A binder for this site on bacterial thioredoxin has to suit several kinds of chemistry at once. The target's helices set nonpolar side chains such as Phe10, Ile15 and Ile66 among the charged carboxylates of Glu11 and Glu63, and a neighboring strand exposes backbone groups that can form hydrogen bonds. Covering the nonpolar surface risks stripping water from polar groups that then need new partners. All structures and binding outcomes here are computed, not measured.

The target sequence: MVLKFTDANFEDEVINSDMPVLVDFWAEWCGPCRMIAPIIERLAIDYLGQVKVGKLNVDENRETAIALGIMSIPTVMIFKDGKVLDTIIGYQPENVFREKIEKALKK

The starting nanobody: QVQLVESGGGLVQAGGSLRLSCAASGSIASYYTLGWYRQAPGKQRELVAAIFRGGSTVYADSVKGRFTLSRDNAKNTVYLQMNSLKPEDTAVYYCNVYGEGDYWGQGTQVTVSS

Predicted starting complex, target first:
Amino acid sequence: MVLKFTDANFEDEVINSDMPVLVDFWAEWCGPCRMIAPIIERLAIDYLGQVKVGKLNVDENRETAIALGIMSIPTVMIFKDGKVLDTIIGYQPENVFREKIEKALKK
Amino acid sequence: QVQLVESGGGLVQAGGSLRLSCAASGSIASYYTLGWYRQAPGKQRELVAAIFRGGSTVYADSVKGRFTLSRDNAKNTVYLQMNSLKPEDTAVYYCNVYGEGDYWGQGTQVTVSS
């Protein structure tokens, strides 16, 4: 359901994806990351087949975190067609994520 | 271990073009991810464009179609071609390469006047 993104698969699974991709950037030590985890899980279910939803551990995948300029966590990014369409930094309520997903689905 | 020297910034009128260069002191071939980032006064640094080790590129939505990231591995140089410049592109532009370490340039100022 929630995909695992890594330095090894990020290009193929996210950058070159045929559909929008939501990526949750997190780490084990990040308390607030746990607060958005249930939201990410619901989004993965609700948008199955329309948006790929996954997470990337920034401690284990430093190449991608640095390339994307991740300066703090949690950070959620939405990708489409080789673009970072939206960046959501810190905790936000679920409707914020849904609004940005709906925007990505419209282009 | 790797030193980066940015060049090509300056003052340009809206609608104009600039080409930024980032020359690396060592090989940046397929071992590194490369990118350009920018920071306007009072704002957070943001991604402009990055090229991953496998050759895929990602762009900020605000610059897609106007900016082109490229590299010349023989010259160990990364380029950012900036077309159709707008006043909101005004910022200090930083080059970054990541591989065995995390390396940043000193930044080059781009100022776009209307």
């Amino acid at each position: 359901m929630v995909l695992k993104f890594t330095d090894a698969n990020f290009e193929d699974e996210v950058i070159n994806s045929d559909m929008p991709v939501l990526v949750d950037f997190w780490a084990e030590w990040c308390g607030p990351c746990r607060m958005i985890a249930p939201i990410i899980e619901r989004l993965a279910i609700d948008y199955l087949g329309q948006v790929k939803v996954g997470k990337l551990n920034v401690d284990e995948n430093r190449e991608t975190a640095i390339a994307l300029g991740i300066m703090s966590i949690p950070t959620v990014m939405i990708f489409k067609d080789g673009k970072v369409l939206d960046t959501i930094i810190g905790y936000q309520p679920e409707n914020v994520f849904r609004e940005k997903i709906e925007k990505a689905l419209k282009k | 271990q790797v030193q980066l020297v940015e060049s090509g910034g300056g003052l340009v009128q809206a609608g104009g073009s600039l080409r930024l260069s980032c020359a690396a002191s060592g090989s940046i071939a397929s071992y590194y991810t490369l990118g350009w980032y920018r920071q306007a006064p009072g704002k957070q640094r943001e991604l402009v464009a990055a090229i991953f080790r496998g050759g895929s590129t990602v762009y900020a939505d605000s610059v897609k179609g106007r900016f082109t990231l490229s590299r010349d591995n023989a010259k160990n140089t990364v380029y950012l071609q900036m077309n159709s410049l707008k006043p909101e592109d005004t910022a200090v532009y930083y080059c970054n390469v990541y591989g065995e370490g995390d390396y940043w340039g000193q930044g080059t100022q781009v100022t776009v006047s209307s």

Numbering runs sequentially along each chain. At the start, the binder's CDR2 loop lays Phe52 and Val58 against the target's Ile15 and its neighbors, while Tyr59 pairs backbone to backbone with target Gly82 and Val84. CDR3 meets the helix bearing Glu63 and Ile66. Every swap is made in the binder and compared with the baseline, the best design so far.

The first design is Thr57Ile, in CDR2, where threonine only grazes the target's Ile15 and Gly82. The prediction is a probable improvement, and this becomes the baseline. Isoleucine is just as peripheral. Binder Thr33 gains packing on target Glu63, while Gly55 and Val58 give up some contacts, so the interface offers no clear explanation.

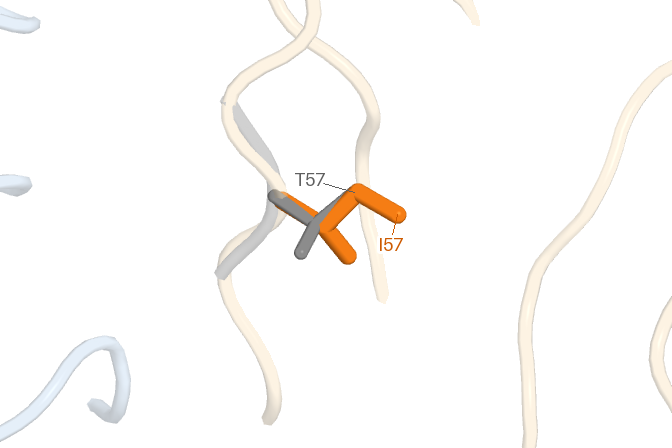
Thr57Ile, with no target residue near enough to draw; close-ups show the old side chain in gray, the new in orange and target residues in blue. Throughout, dashed lines are the polar contacts of just the one model drawn; the text follows the consensus of the predictions, so the two can differ.

Tyr98Asn replaces a CDR3 ring that rests on the target's Arg62, Glu63 and Ile66. With this swap, predicted binding improves, and it is carried forward. Asparagine still packs on Ile66 and adds a hydrogen bond to the Glu63 backbone. Although a few contacts lapse elsewhere, binder Tyr32 now packs on target Asp7 and hydrogen-bonds to its backbone and to Thr64. The smaller residue may let CDR1 settle against the target.

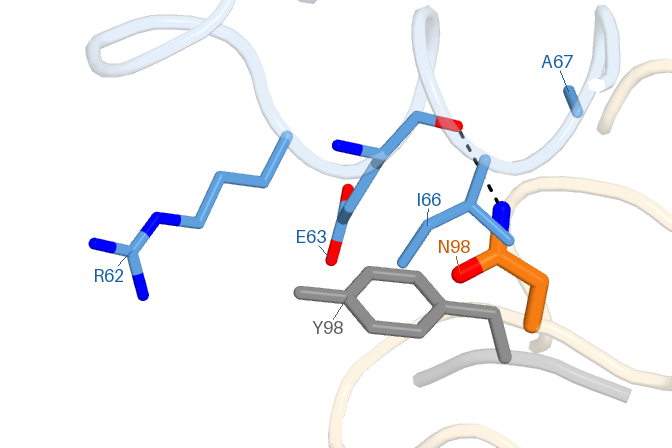
Tyr98Asn beside target Arg62, Glu63, Ile66 and Ala67.

Phe52Trp+Gly54Ser+Asn98Tyr alters the ring lying on target Phe10, Glu11 and Ile15, the glycine whose backbone bonds to Glu11, and the asparagine just installed. With these swaps applied, modelled binding is greatly reduced, and no reliable pose emerges. Tyrosine at 98 has already fared worse than asparagine, and larger residues may crowd CDR2, but the effects cannot be separated.

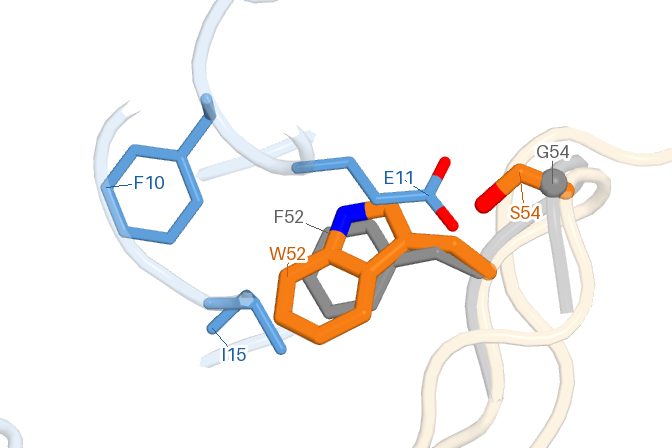
Phe52Trp and Gly54Ser laid onto the earlier pose, near target Phe10, Glu11 and Ile15.

Asp102Ser shortens a CDR3 side chain that packs on the target's Ile66. It is computed to bind less well than the baseline. Serine hardly reaches Ile66, which suggests a loss of packing in this setting.

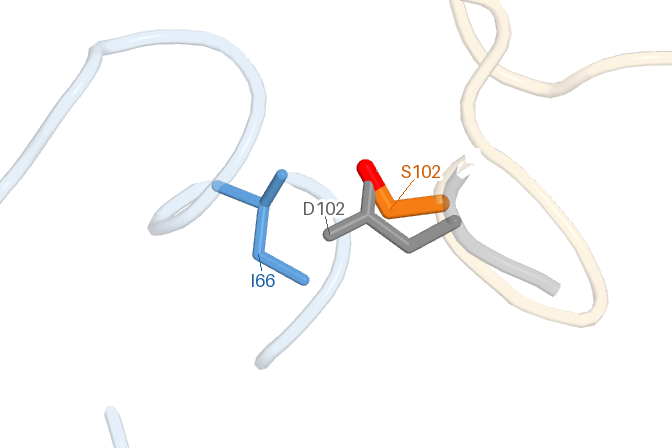
Asp102Ser next to target Ile66.

Val58Gln puts an amide where valine nestles against the target's Ile15, Phe79 and Lys83. Set against the baseline, its predicted binding is far inferior. Glutamine hydrogen-bonds to the backbone of target Gly82 and Val84, but the valine's packing disappears, as do the binder's bonds from Gly55 to Glu11 and from Tyr59 to Gly82. New hydrogen bonds apparently cannot repay the loss of a snug nonpolar fit.

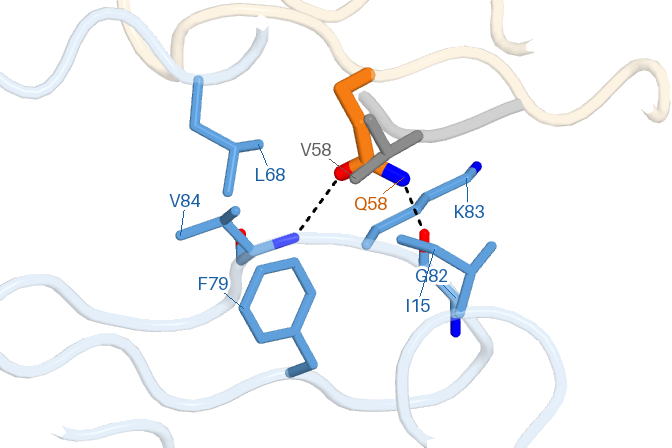
Val58Gln among target Ile15, Leu68, Phe79, Gly82, Lys83 and Val84.

Asn96Ile changes a CDR3 residue with no steady hold on the target. The prediction is a probable impairment, and a large one. Isoleucine packs on target Ile66, and binder Tyr37 gains contacts with Ile66 and Gly69, but Tyr32 loses its bonds to Asp7 and Thr64. The binder seems to shift toward one patch at the expense of a more valuable one.

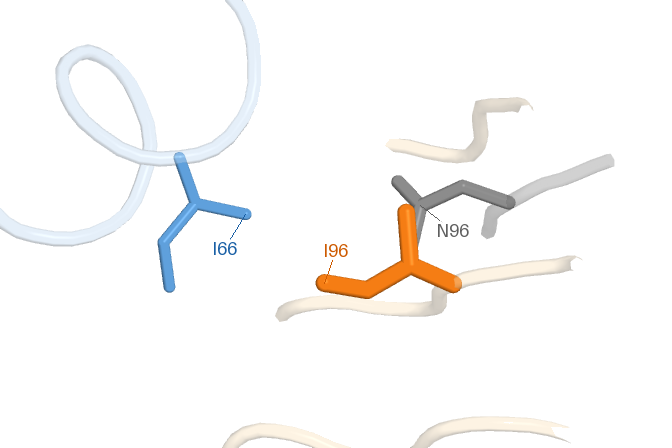
Asn96Ile beside target Ile66.

Gly99His adds a side chain where CDR3 just brushes the target's Glu63. With it, expected binding weakens sharply. Histidine finds no stable partner, binder Asn98 lets go of Glu63 and Ile66, and Val58 leaves Ile15. Glycine may permit a loop shape that histidine cannot easily adopt.

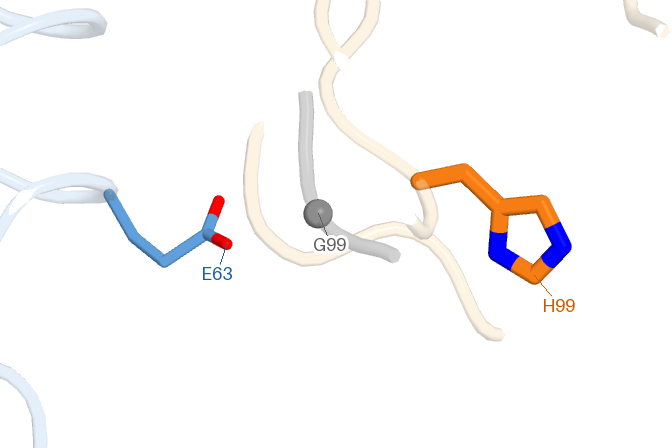
Gly99His near target Glu63.

Tyr32Met+Arg53Leu+Asp102Asn replaces the tyrosine spanning target Asp7, Glu63 and Thr64, an arginine skimming Glu11, and the aspartate on Ile66. With all applied, binding is presumably much reduced, and the model yields no trustworthy pose. Methionine lacks tyrosine's hydroxyl, and leucine removes a positive charge near an acidic surface, though no single swap can be blamed.

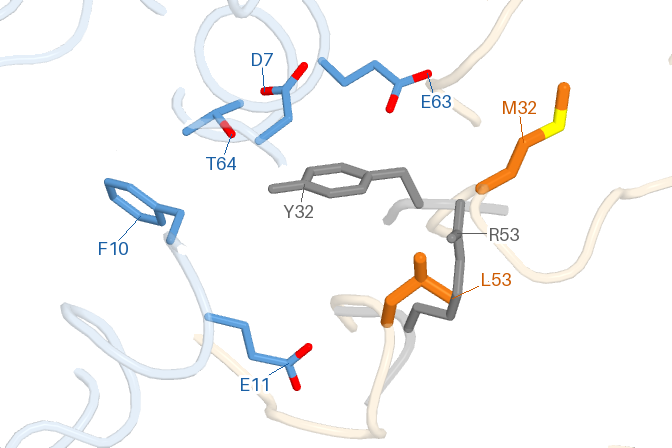
Tyr32Met and Arg53Leu laid onto the earlier pose, with target Asp7, Phe10, Glu11, Glu63 and Thr64.

Tyr59Phe removes the hydroxyl from the residue paired with the target's Gly82 and Val84. It is computed to be about equivalent to the baseline, which stays unchanged. Phenylalanine keeps the pairing, as befits bonds made by the main chain.

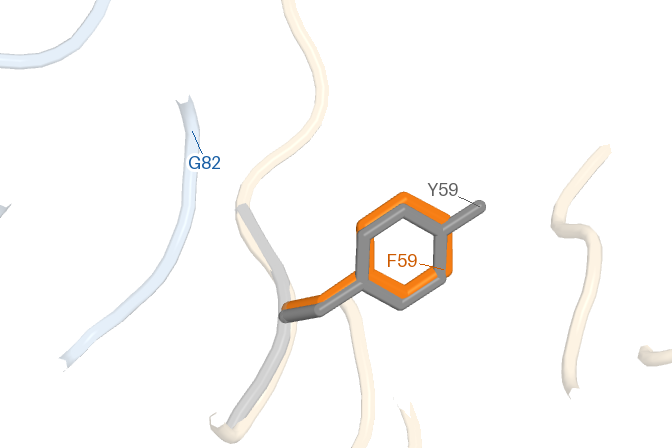
Tyr59Phe beside target Gly82.

Val58His returns to the valine on target Ile15, Phe79 and Lys83. Against the baseline, its modelled binding is far inferior. The binder takes a different pose, with histidine on target Met71. Like glutamine, histidine is larger and more polar than valine, and probably fits the original patch poorly.

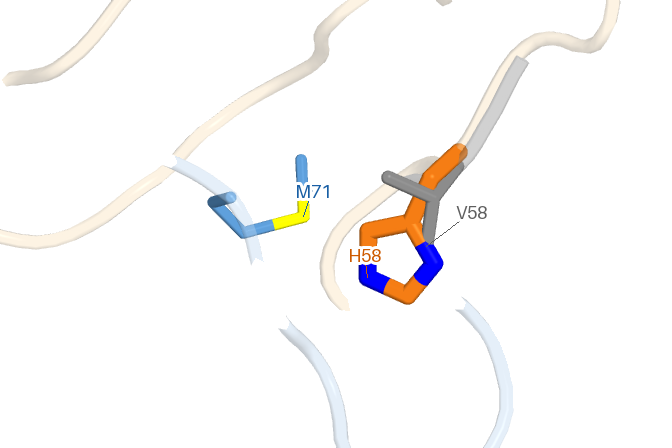
Val58His near target Met71, with the old binder laid onto the new pose.

Arg53Lys exchanges one positive residue for another at the fringe of the target's Glu11. The prediction is a probable wash, and arginine stays. Lysine is equally marginal there, and binder Gln44 loses a contact with target Met71 at no evident cost. Either basic side chain seems adequate.

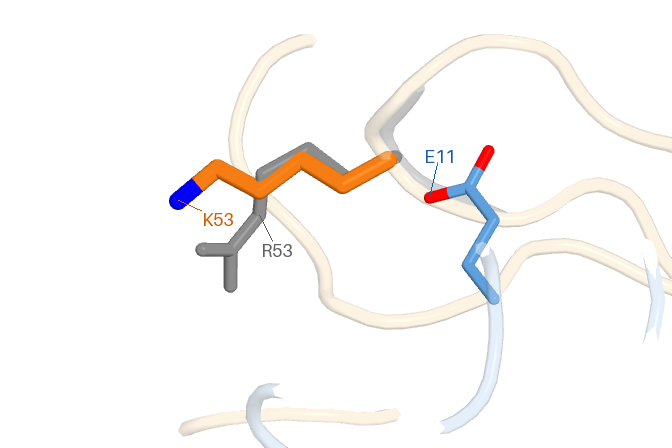
Arg53Lys near target Glu11.

Asp102Met offers the target's Ile66 a longer, nonpolar neighbor in place of the aspartate packed there. With it, predicted binding weakens greatly. Methionine still packs on Ile66, so the contacts do not account for the drop.

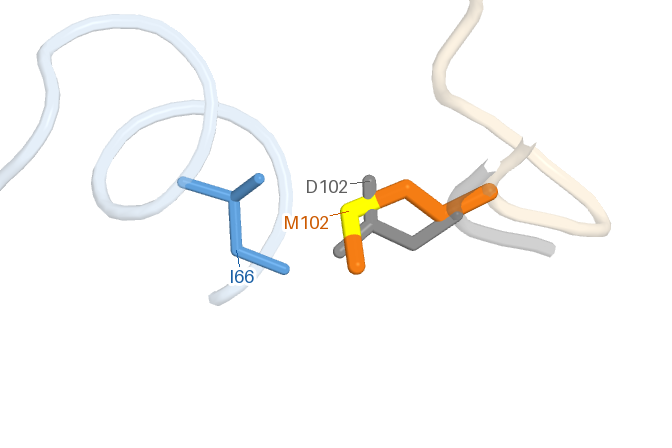
Asp102Met against target Ile66.

Asp102Gly removes that same side chain from target Ile66 altogether. With this swap applied, binding is presumably far weaker, and no dependable pose is found. Lost packing or a more flexible CDR3 could contribute, though lost packing would not explain the methionine result.

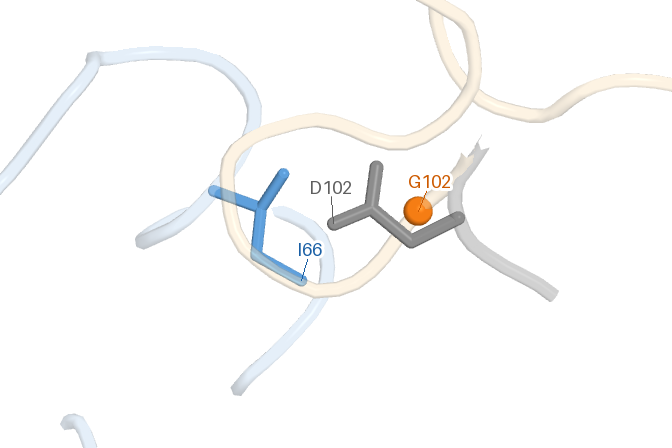
Asp102Gly laid onto the earlier pose, beside target Ile66.

Ile57Phe+Gly101Arg+Asp102Ser changes a residue grazing target Ile15 and Gly82, a glycine without steady contact, and the aspartate on Ile66. The combination is computed to bind better and becomes the baseline. Phe57 remains peripheral, Arg101 has no regular partner, and Ser102 packs on Ile66. Since Asp102Ser alone is unfavorable, its companions appear to compensate or to change its setting. Arginine might complement the acidic surface from a distance, but no design tests it alone.

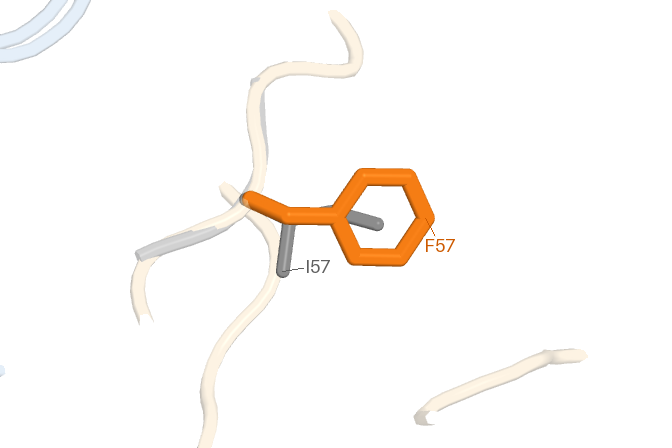
Ile57Phe, with no target residue close enough to draw.

Tyr32Val shrinks the CDR1 residue that packs on target Asp7, Glu63 and Thr64 and hydrogen-bonds to Asp7 and Thr64. Set against the new baseline, its predicted binding is far inferior. Valine reaches only Glu63, and binder Val58 slips off Phe79, while Arg45 picks up target Met71. A short side chain without a hydroxyl seemingly cannot bridge this surface.

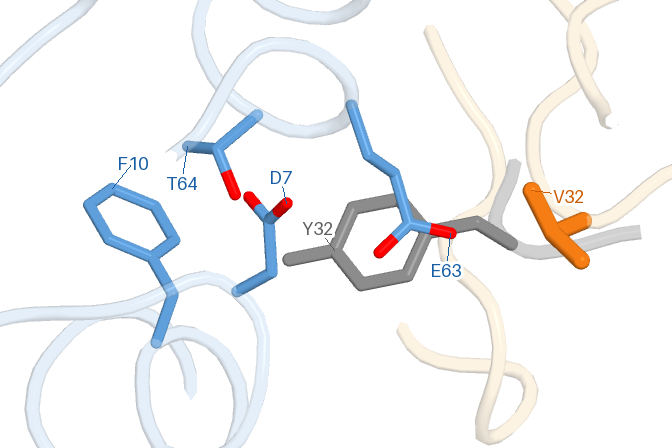
Tyr32Val with target Asp7, Phe10, Glu63 and Thr64.

Tyr32Asn+Tyr59Lys+Asn96His changes that same tyrosine, the residue paired with target Gly82 and Val84, and an asparagine now just touching Ile66. The prediction is a probable, severe impairment. Asn32 bonds to and packs on Glu63 only, Lys59 preserves the backbone pairing, and His96 packs on Ile66. Binder Asn98 loses its hold, and Val58 leaves Ile15. The pattern echoes earlier losses at positions 32 and 96, without isolating either.

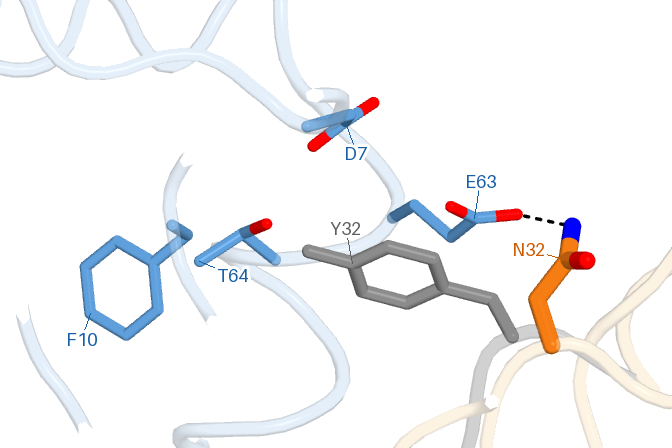
Tyr32Asn with target Asp7, Phe10, Glu63 and Thr64.

The best design overall carries Thr57Phe+Tyr98Asn+Gly101Arg+Asp102Ser relative to the start. It is predicted to bind far better than the starting nanobody, with a confidently modelled interface.

Its sequence: QVQLVESGGGLVQAGGSLRLSCAASGSIASYYTLGWYRQAPGKQRELVAAIFRGGSFVYADSVKGRFTLSRDNAKNTVYLQMNSLKPEDTAVYYCNVNGERSYWGQGTQVTVSS

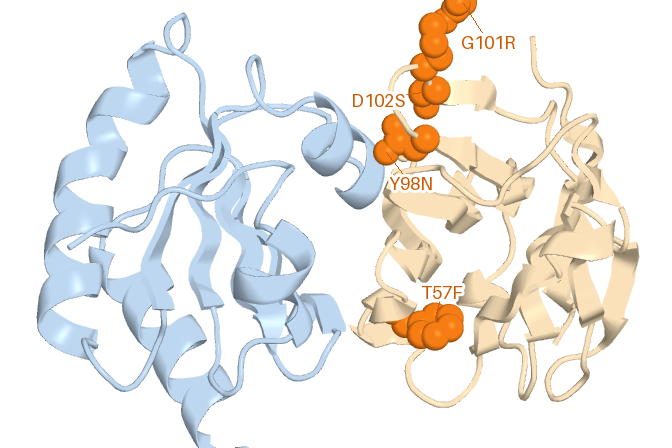
The final complex, with the target in pale blue, the binder in pale orange and side chains that differ from the start as orange spheres.

For this target, the predictions favor a compact nonpolar residue at binder position 58, against target Ile15 and Phe79, and tyrosine at 32, where a ring and hydroxyl together span Asp7, Glu63 and Thr64. They prefer a small amide at 98, bonded to the Glu63 backbone, with Asn96 and Gly99 left in place. Binder Phe52 on the nonpolar patch and the bonds from residues 54 to 56 to target Glu11 persist in the best design, although none is tested alone. Position 59 works through its backbone and accepts either tyrosine or phenylalanine, and 53 accepts arginine or lysine. Position 57 tolerates nonpolar bulk, while 102, on target Ile66, favors aspartate over every lone replacement tried and takes serine well only alongside Phe57 and Arg101.

The predictions argue against larger polar residues at 58, shorter ones at 32, added bulk at 96 or 99, and methionine or glycine at 102. A new contact is no guarantee of better predicted binding when it displaces those already holding the loops against the target.